Interviewer: The target is TsaE, a tRNA threonylcarbamoyladenosine biosynthesis protein from Halanaerobium. Where does the binder sit?

Designer: On a patch of strands and loops, where hydrophobic side chains lie among several glutamates. The structures and binding outcomes here are all predictions, with no measurements behind them.

Interviewer: The target sequence is: MTREELKFISSSAEQSIEFAKKIAAYLDPPSLILLKGELGSGKTLMAQGIASALGYEDEVTSPTFNLVQEYRAAQEIIHMDLYRLDKSEELIEIGFEDYLNRDAVILIEWPEIALSLIPADFIFIEIIKKTNDKREIIISGEGKKAERLVERLFKNVNSRD

The starting design, a helical minibinder of 70 residues, is: MEELKRRIEKRIAFLKELAEKSTKKERHMGMVKLLEEKAKEAIEKGDEQAVKAKIVASHIYAAEFRKYLN

The two are predicted to dock like this:
């Protein structure tokens, strides 16, 4: 019935940011967003667009070194980058599950190490680098909030615009 | 558990569709079959966290398969 994924082609950083803002407009917090893509694909740019739309006006950078960054806006935002973790036990040390229980929009880059702890209620965003400035942005998810978001986003992107 | 089982089965079917289109079809289909076997084991044990992990992994697999689509 519902589609498994939505694809959007971005031709510039500006288009990627605007798409991220559309995603944010349809979020139903608390929300978990998983960001997948190779280095330089635009994961942090997507995070910036989402955070900006939720009212965070400062620069967003990936917390690769410090693992977790919290952004205080009208909607609390938690930004994680799990790239440097080697073992799932390290997630316990940083209180990963406690963050998942926060009333927040949670953005996780490189989520693979945390698979066993992620609830079946998330939005999954894959960013594929194409030629030049083009990116293919693919959105899927699990749970009713994600299904609703994908359906509403599909109607917005593919309707009479 | 029943909802998780339905969901992983739907994800596996989707992955098989992607693997069919892959230039690495045999390798990718083998990956899907292994994921399916592990999901069945988790379901038999009643291990909901393991099933959820396989559902999350299915999105990672889809991303990997897309690197090799025609």
């Amino acid at each position: 019935m519902t589609r498994e994924e939505l694809k959007f082609i971005s031709s510039s950083a500006e288009q990627s940011i605007e798409f991220a803002k559309k995603i944010a407009a349809y979020l139903d917090p608390p929300s978990l967003i998983l960001l997948k893509g190779e280095l330089g694909s635009g994961k942090t740019l997507m995070a910036q667009g989402i955070a900006s739309a939720l009212g965070y006006e400062d620069e967003v950078t990936s917390p690769t070194f410090n693992l977790v960054q919290e952004y205080r806006a009208a909607q609390e935002i938690i930004h994680m980058d799990l790239y440097r973790l080697d073992k799932s036990e390290e997630l316990i040390e940083i209180g990963f599950e406690d963050y998942l229980n926060r009333d927040a929009v949670i953005l996780i880059e490189w989520p693979e190490i945390a698979l066993s702890l992620i609830p079946a209620d998330f939005i999954f965003i894959e960013i594929i680098k194409k030629t030049n400035d083009k990116r293919e942005i693919i959105i899927s998810g699990e749970g009713k909030k994600a299904e609703r978001l994908v359906e509403r986003l599909f109607k917005n992107v593919n309707s009479r615009d | 558990m029943e909802e998780l089982k339905r969901r992983i089965e739907k994800r596996i079917a989707f992955l098989k569709e992607l693997a069919e289109k892959s230039t690495k079809k045999e390798r990718h289909m083998g990956m899907v079959k292994l994921l399916e076997e592990k999901a069945k084991e988790a379901i038999e044990k009643g291990d909901e966290q393991a099933v959820k992990a396989k559902i999350v992994a299915s999105h990672i697999y889809a991303a990997e398969f897309r690197k090799y689509l025609n």

The first candidate has arginine in place of Lys67, on binder helix 3. What happens?

Designer: It is predicted to bind about as well as the start. Neither side chain holds a steady contact with the target. The parent sequence, meaning the best design so far and the basis of the next candidate, stays unchanged.

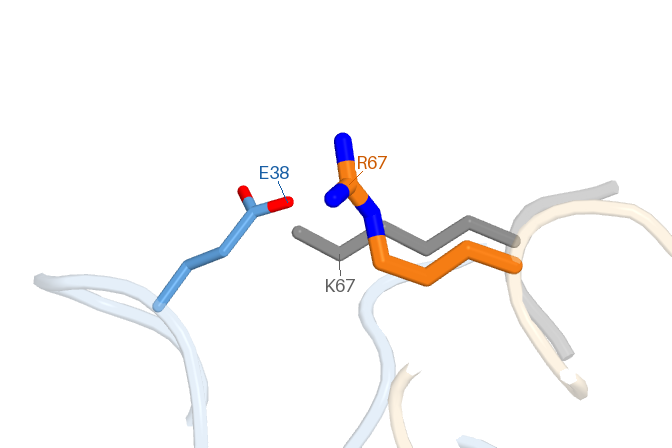
Arginine in place of Lys67 near target Glu38, with the old side chain gray, the new one orange and target residues blue. Only one of the repeated predictions is pictured each time, with dashes for its possible hydrogen bonds; a bond that most other predictions lack is treated as absent in the text.

Interviewer: What about tyrosine in place of His59, on the same helix?

Designer: That is predicted to bind far better, and becomes the parent sequence. Like histidine, tyrosine rests against target Phe122 and Phe124 and hydrogen-bonds to target Glu142, though it gives up contacts with target Ser140 and Gly141. Its larger, less polar ring probably suits the two phenylalanines better.

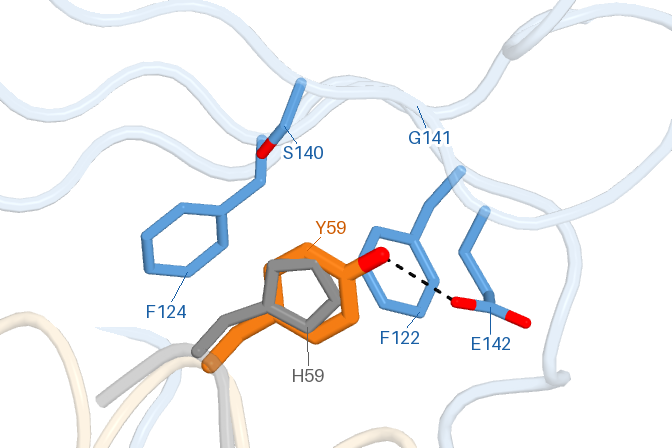
Tyrosine in place of His59, with target Phe122, Phe124 and Glu142.

Interviewer: On helix 1, proline in place of Arg7 and leucine in place of Lys10?

Designer: The pair is predicted to bind worse. Arg7 loses its salt bridge to target Glu142 and its hydrogen bond to the backbone of target Ala120, while Lys10 loses its salt bridge to target Glu4. Proline may also disturb the helix, but these effects cannot be separated.

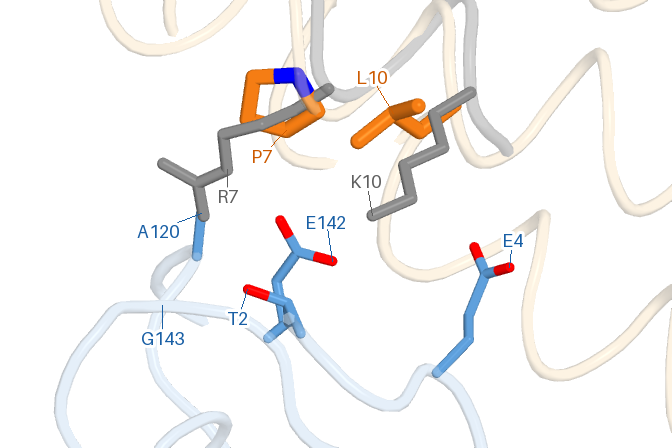
Proline in place of Arg7 and leucine in place of Lys10, with target Glu4, Ala120 and Glu142.

Interviewer: And arginine in place of Lys16?

Designer: Predicted binding is essentially unchanged. This helix 1 position keeps its charge, and neither residue engages the target.

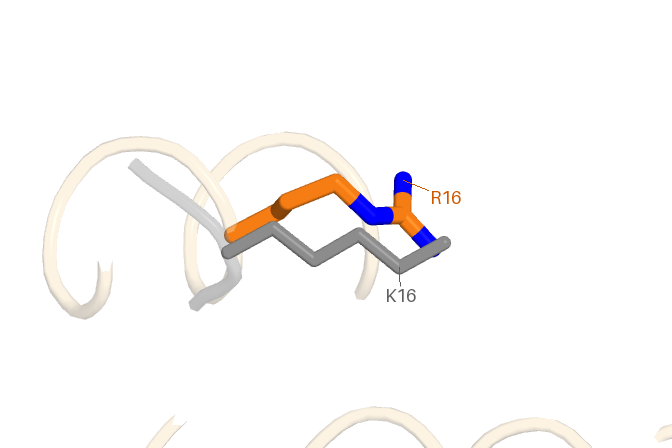
Arginine in place of Lys16, with no target residue close enough to draw.

Interviewer: How does isoleucine in place of Tyr59 fare?

Designer: It is predicted to bind far worse. No reliable pose emerges, so I can only infer that a branched aliphatic side chain cannot replace a flat ring against the target's phenylalanines.

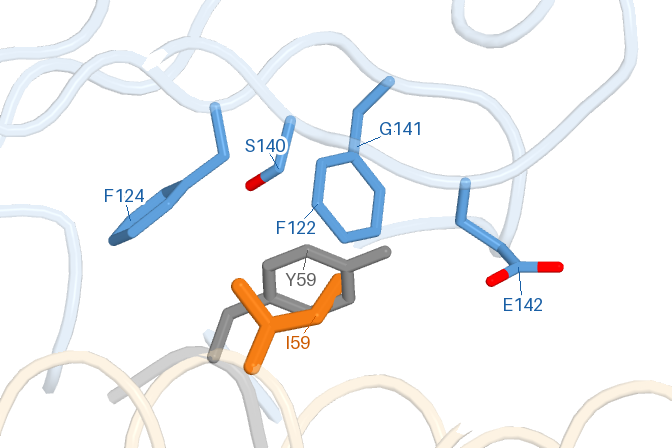
Isoleucine in place of Tyr59, with target Phe122, Phe124 and Glu142.

Interviewer: Methionine in place of Ile60, on helix 3?

Designer: The prediction is about level with the parent sequence. Methionine keeps isoleucine's contacts with target Glu112, Leu115 and Phe124 and also reaches target Lys36, to no clear benefit. Isoleucine stays.

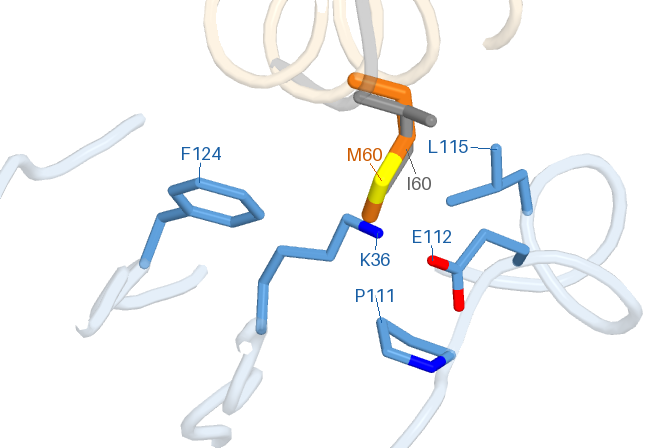
Methionine in place of Ile60, with target Lys36, Glu112, Leu115 and Phe124.

Interviewer: What of phenylalanine in place of Val56, together with leucine in place of Ala57?

Designer: This candidate is predicted to bind better, and both helix 3 mutations carry forward. Valine touches target Leu115, Ile118 and Phe122; phenylalanine adds the target's Leu34, Pro111, Glu112 and Phe124. Leucine settles against target Leu115, which alanine only grazes. Fuller hydrophobic packing is the likely reason, though neither mutation can take the credit alone.

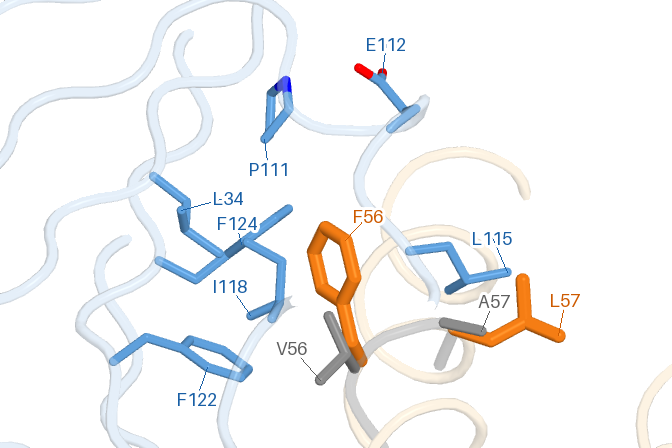
Phenylalanine in place of Val56 and leucine in place of Ala57, with target Leu34, Leu115, Ile118, Phe122 and Phe124.

Interviewer: And tryptophan in place of Tyr59?

Designer: Predicted binding is far worse, and the binder cannot be placed with confidence. Aromatic character alone seems insufficient: the double ring may be too bulky for tyrosine's spot beside target Phe122 and Phe124.

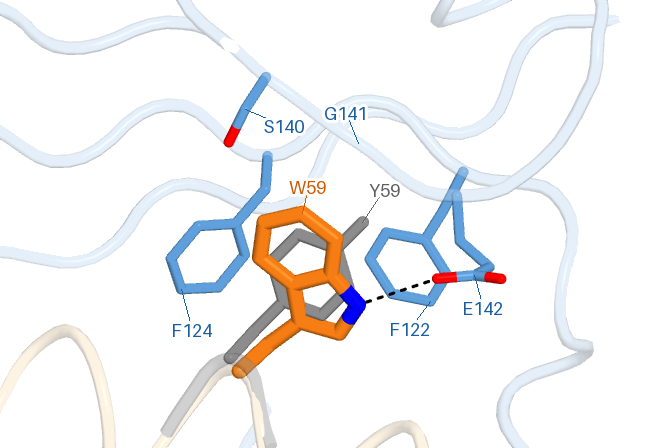
Tryptophan in place of Tyr59, with target Phe122, Phe124 and Glu142.

Interviewer: On helix 3, serine in place of Gln49 and valine in place of Leu57?

Designer: Together they are predicted to bind worse. The shorter serine loses glutamine's hydrogen bond to the backbone of target Ser116. Valine still meets target Leu115, but binder Phe56 loses touch with target Phe124. Either mutation could be responsible.

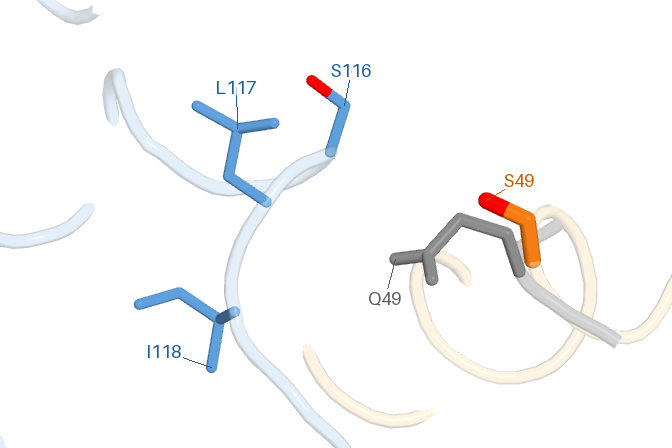
Serine in place of Gln49, with target Ser116, Leu117 and Ile118.

Interviewer: What does tyrosine in place of Lys54 do?

Designer: It makes no real difference to predicted binding. Although the position lies on helix 3, neither residue makes a lasting target contact.

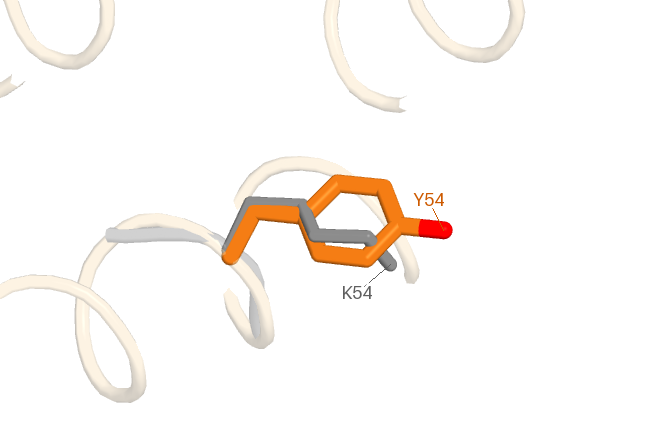
Tyrosine in place of Lys54, with no target residue near enough to show.

Interviewer: Threonine in place of Arg7, with tyrosine in place of Gln49?

Designer: That candidate is predicted to bind far worse. The salt bridge to target Glu142 goes, as do the hydrogen bonds to the target backbone at Ala120 and Ser116, and binder Phe56 slips off target Phe122. A new salt bridge from binder Lys67 to target Glu38 apparently cannot compensate.

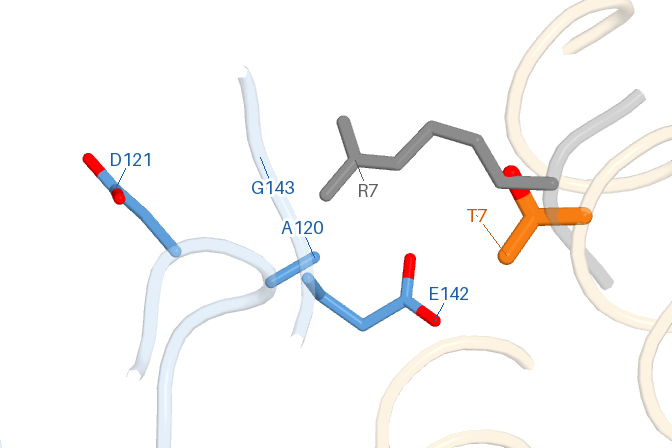
Threonine in place of Arg7, with target Ala120 and Glu142.

Interviewer: How about phenylalanine in place of Tyr59?

Designer: It is predicted to bind about equally well. The ring still lies against target Phe122 and Phe124, without the hydrogen bond to target Glu142. That suggests the six-membered ring matters more than the hydroxyl. The parent sequence keeps tyrosine.

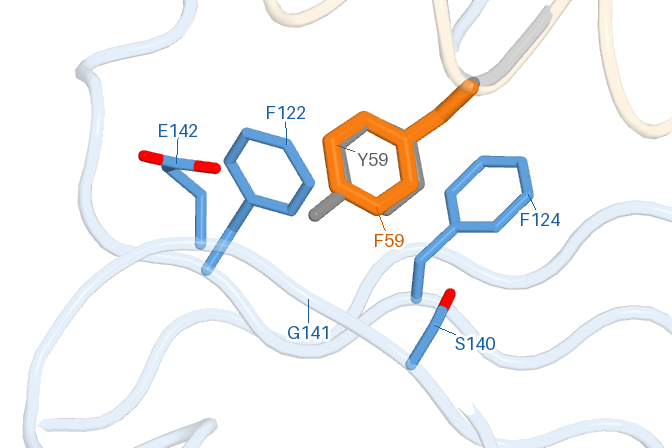
Phenylalanine in place of Tyr59, with target Phe122, Phe124 and Glu142.

Interviewer: Leucine in place of Arg7, plus asparagine in place of Ala63 on helix 3?

Designer: These are predicted to bind far worse, and the binder adopts a different pose. Arginine's links to target Ala120 and Glu142 vanish, along with alanine's contact with target Lys36, and neither replacement finds a steady partner. Lost charge or crowding at position 63 could each contribute.

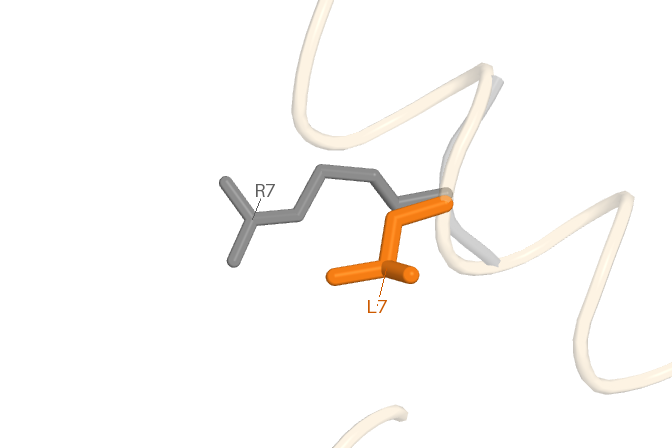
Leucine in place of Arg7, with the old binder laid onto the new pose and no target residue close enough to draw.

Interviewer: And tyrosine in place of Ile60?

Designer: Far worse binding is predicted. Tyrosine keeps the contacts with target Glu112 and Phe124 and adds target Lys36, much as methionine does, so its own contacts do not explain the drop. Binder Phe56 loses target Glu112, and binder Arg7 and Lys52 lose target Ala120, hinting that the rigid ring shifts the fit.

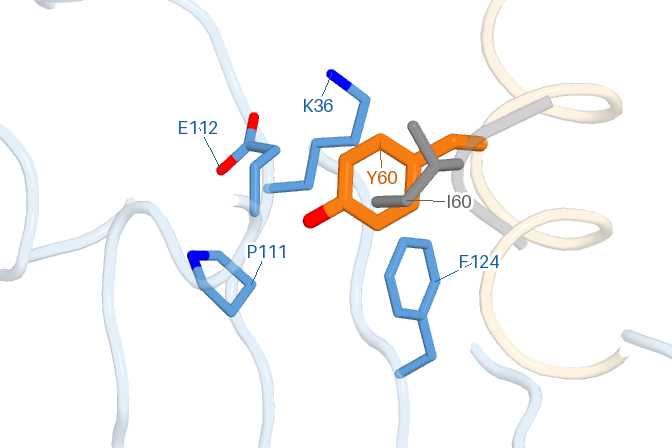
Tyrosine in place of Ile60, with target Lys36, Glu112 and Phe124.

Interviewer: Back on helix 1, lysine in place of Phe14?

Designer: Predicted binding holds steady. Packing against target Glu5 gives way to a salt bridge with the same residue, seemingly an even trade. Phenylalanine stays.

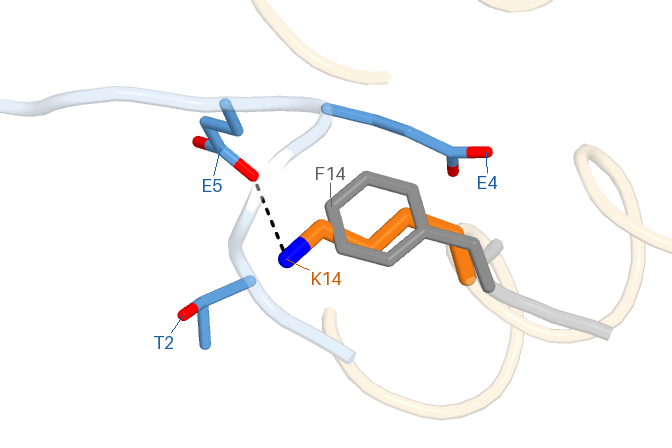
Lysine in place of Phe14, with target Thr2, Glu4 and Glu5.

Interviewer: What about lysine in place of Gln49?

Designer: It is predicted to bind much like the parent sequence, and is not kept. Lysine only brushes target Ser116, losing the backbone hydrogen bond. That bond may be dispensable, or offset by new salt bridges from binder Arg6 and Arg7 to target Glu147 and Glu4, respectively.

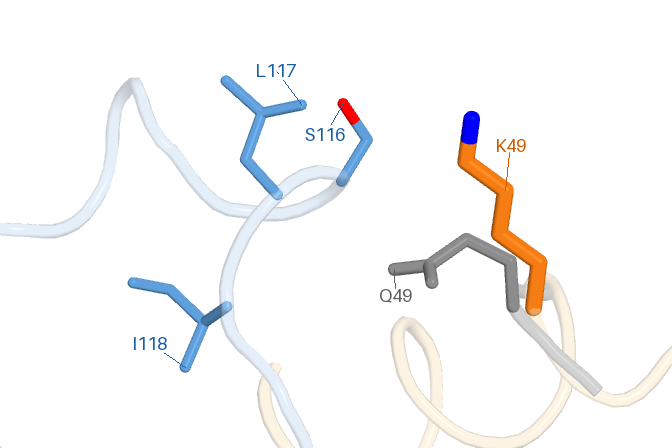
Lysine in place of Gln49, with target Ser116, Leu117 and Ile118.

Interviewer: Histidine in place of Arg66, on helix 3?

Designer: This one is predicted to bind better, and becomes the parent sequence. Salt bridges to target Glu5 and Glu126 become hydrogen bonds, and the ring rests against that Glu126 while keeping contact with target Ile138. A compact polar ring may fit more snugly here. Elsewhere, binder Arg7 trades its bond to target Ala120 for a salt bridge with target Glu4.

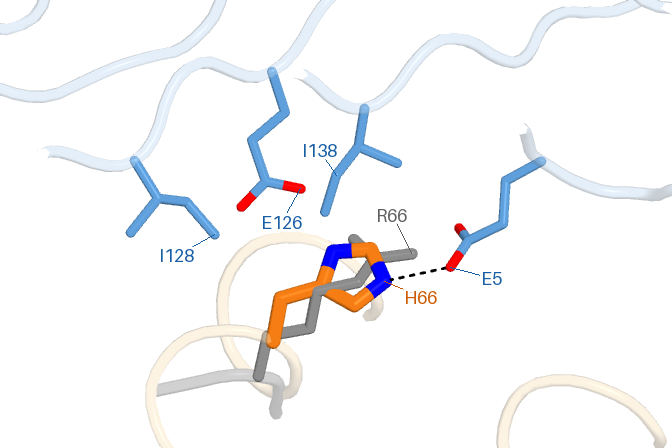
Histidine in place of Arg66, with target Glu5, Glu126 and Ile138.

Interviewer: How does methionine in place of Tyr59 fare?

Designer: It is predicted to bind far worse, with no dependable pose. A flexible hydrophobic chain presumably cannot reproduce the ring's fit against target Phe122 and Phe124.

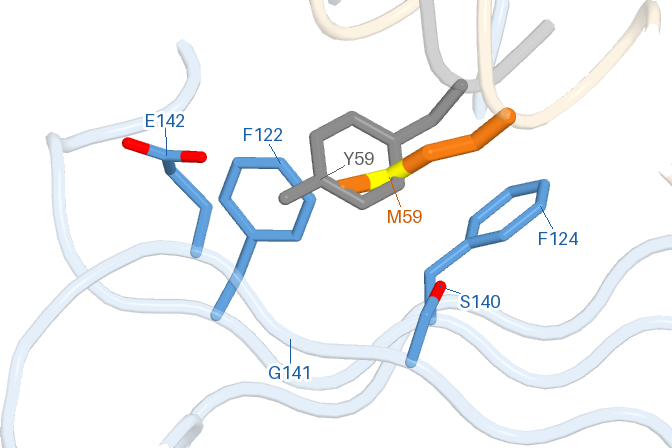
Methionine in place of Tyr59, with target Phe122, Phe124 and Glu142.

Interviewer: And tryptophan in place of Lys67?

Designer: Predicted binding stays about the same, so lysine remains. Tryptophan lies against target Glu38 and Ile128, whereas lysine scarcely reaches that glutamate. Added contact need not bring a gain.

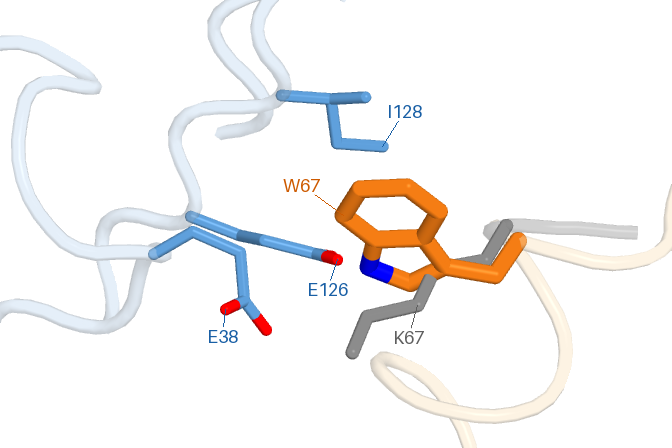
Tryptophan in place of Lys67, with target Glu38, Glu126 and Ile128.

Interviewer: Which design is best overall?

Designer: The one that carries forward Phe56, Leu57, Tyr59 and His66. It is predicted to bind far better than the start, with a confidently modelled interface. Its sequence is: MEELKRRIEKRIAFLKELAEKSTKKERHMGMVKLLEEKAKEAIEKGDEQAVKAKIFLSYIYAAEFHKYLN

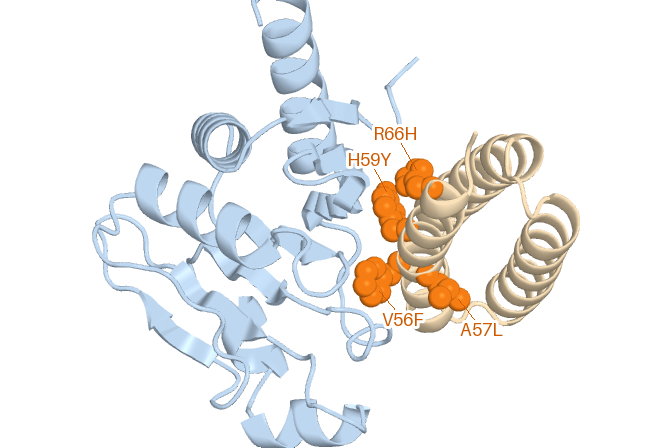
The whole final complex, with the target pale blue, the binder pale orange and side chains that differ from the start as orange spheres.

Interviewer: What does this target want from a binder?

Designer: The predictions favor a hydrophobic face on helix 3, centered on target Phe122 and Phe124. Binder position 59 does best with tyrosine or phenylalanine. Phe56 and Leu57 are favored as a pair around target Leu115, and binder position 60 accepts isoleucine or methionine.

Around that core, they favor polar partners for the target's glutamates: binder His66 for Glu5 and Glu126, and binder Arg7 for Glu4 and Glu142. Every candidate lacking Arg7 is predicted to bind worse, though each carries a second mutation.

They argue against isoleucine, methionine or tryptophan at binder position 59 and tyrosine at 60, and show little to gain from the mutations tried at 14, 16, 54 and 67.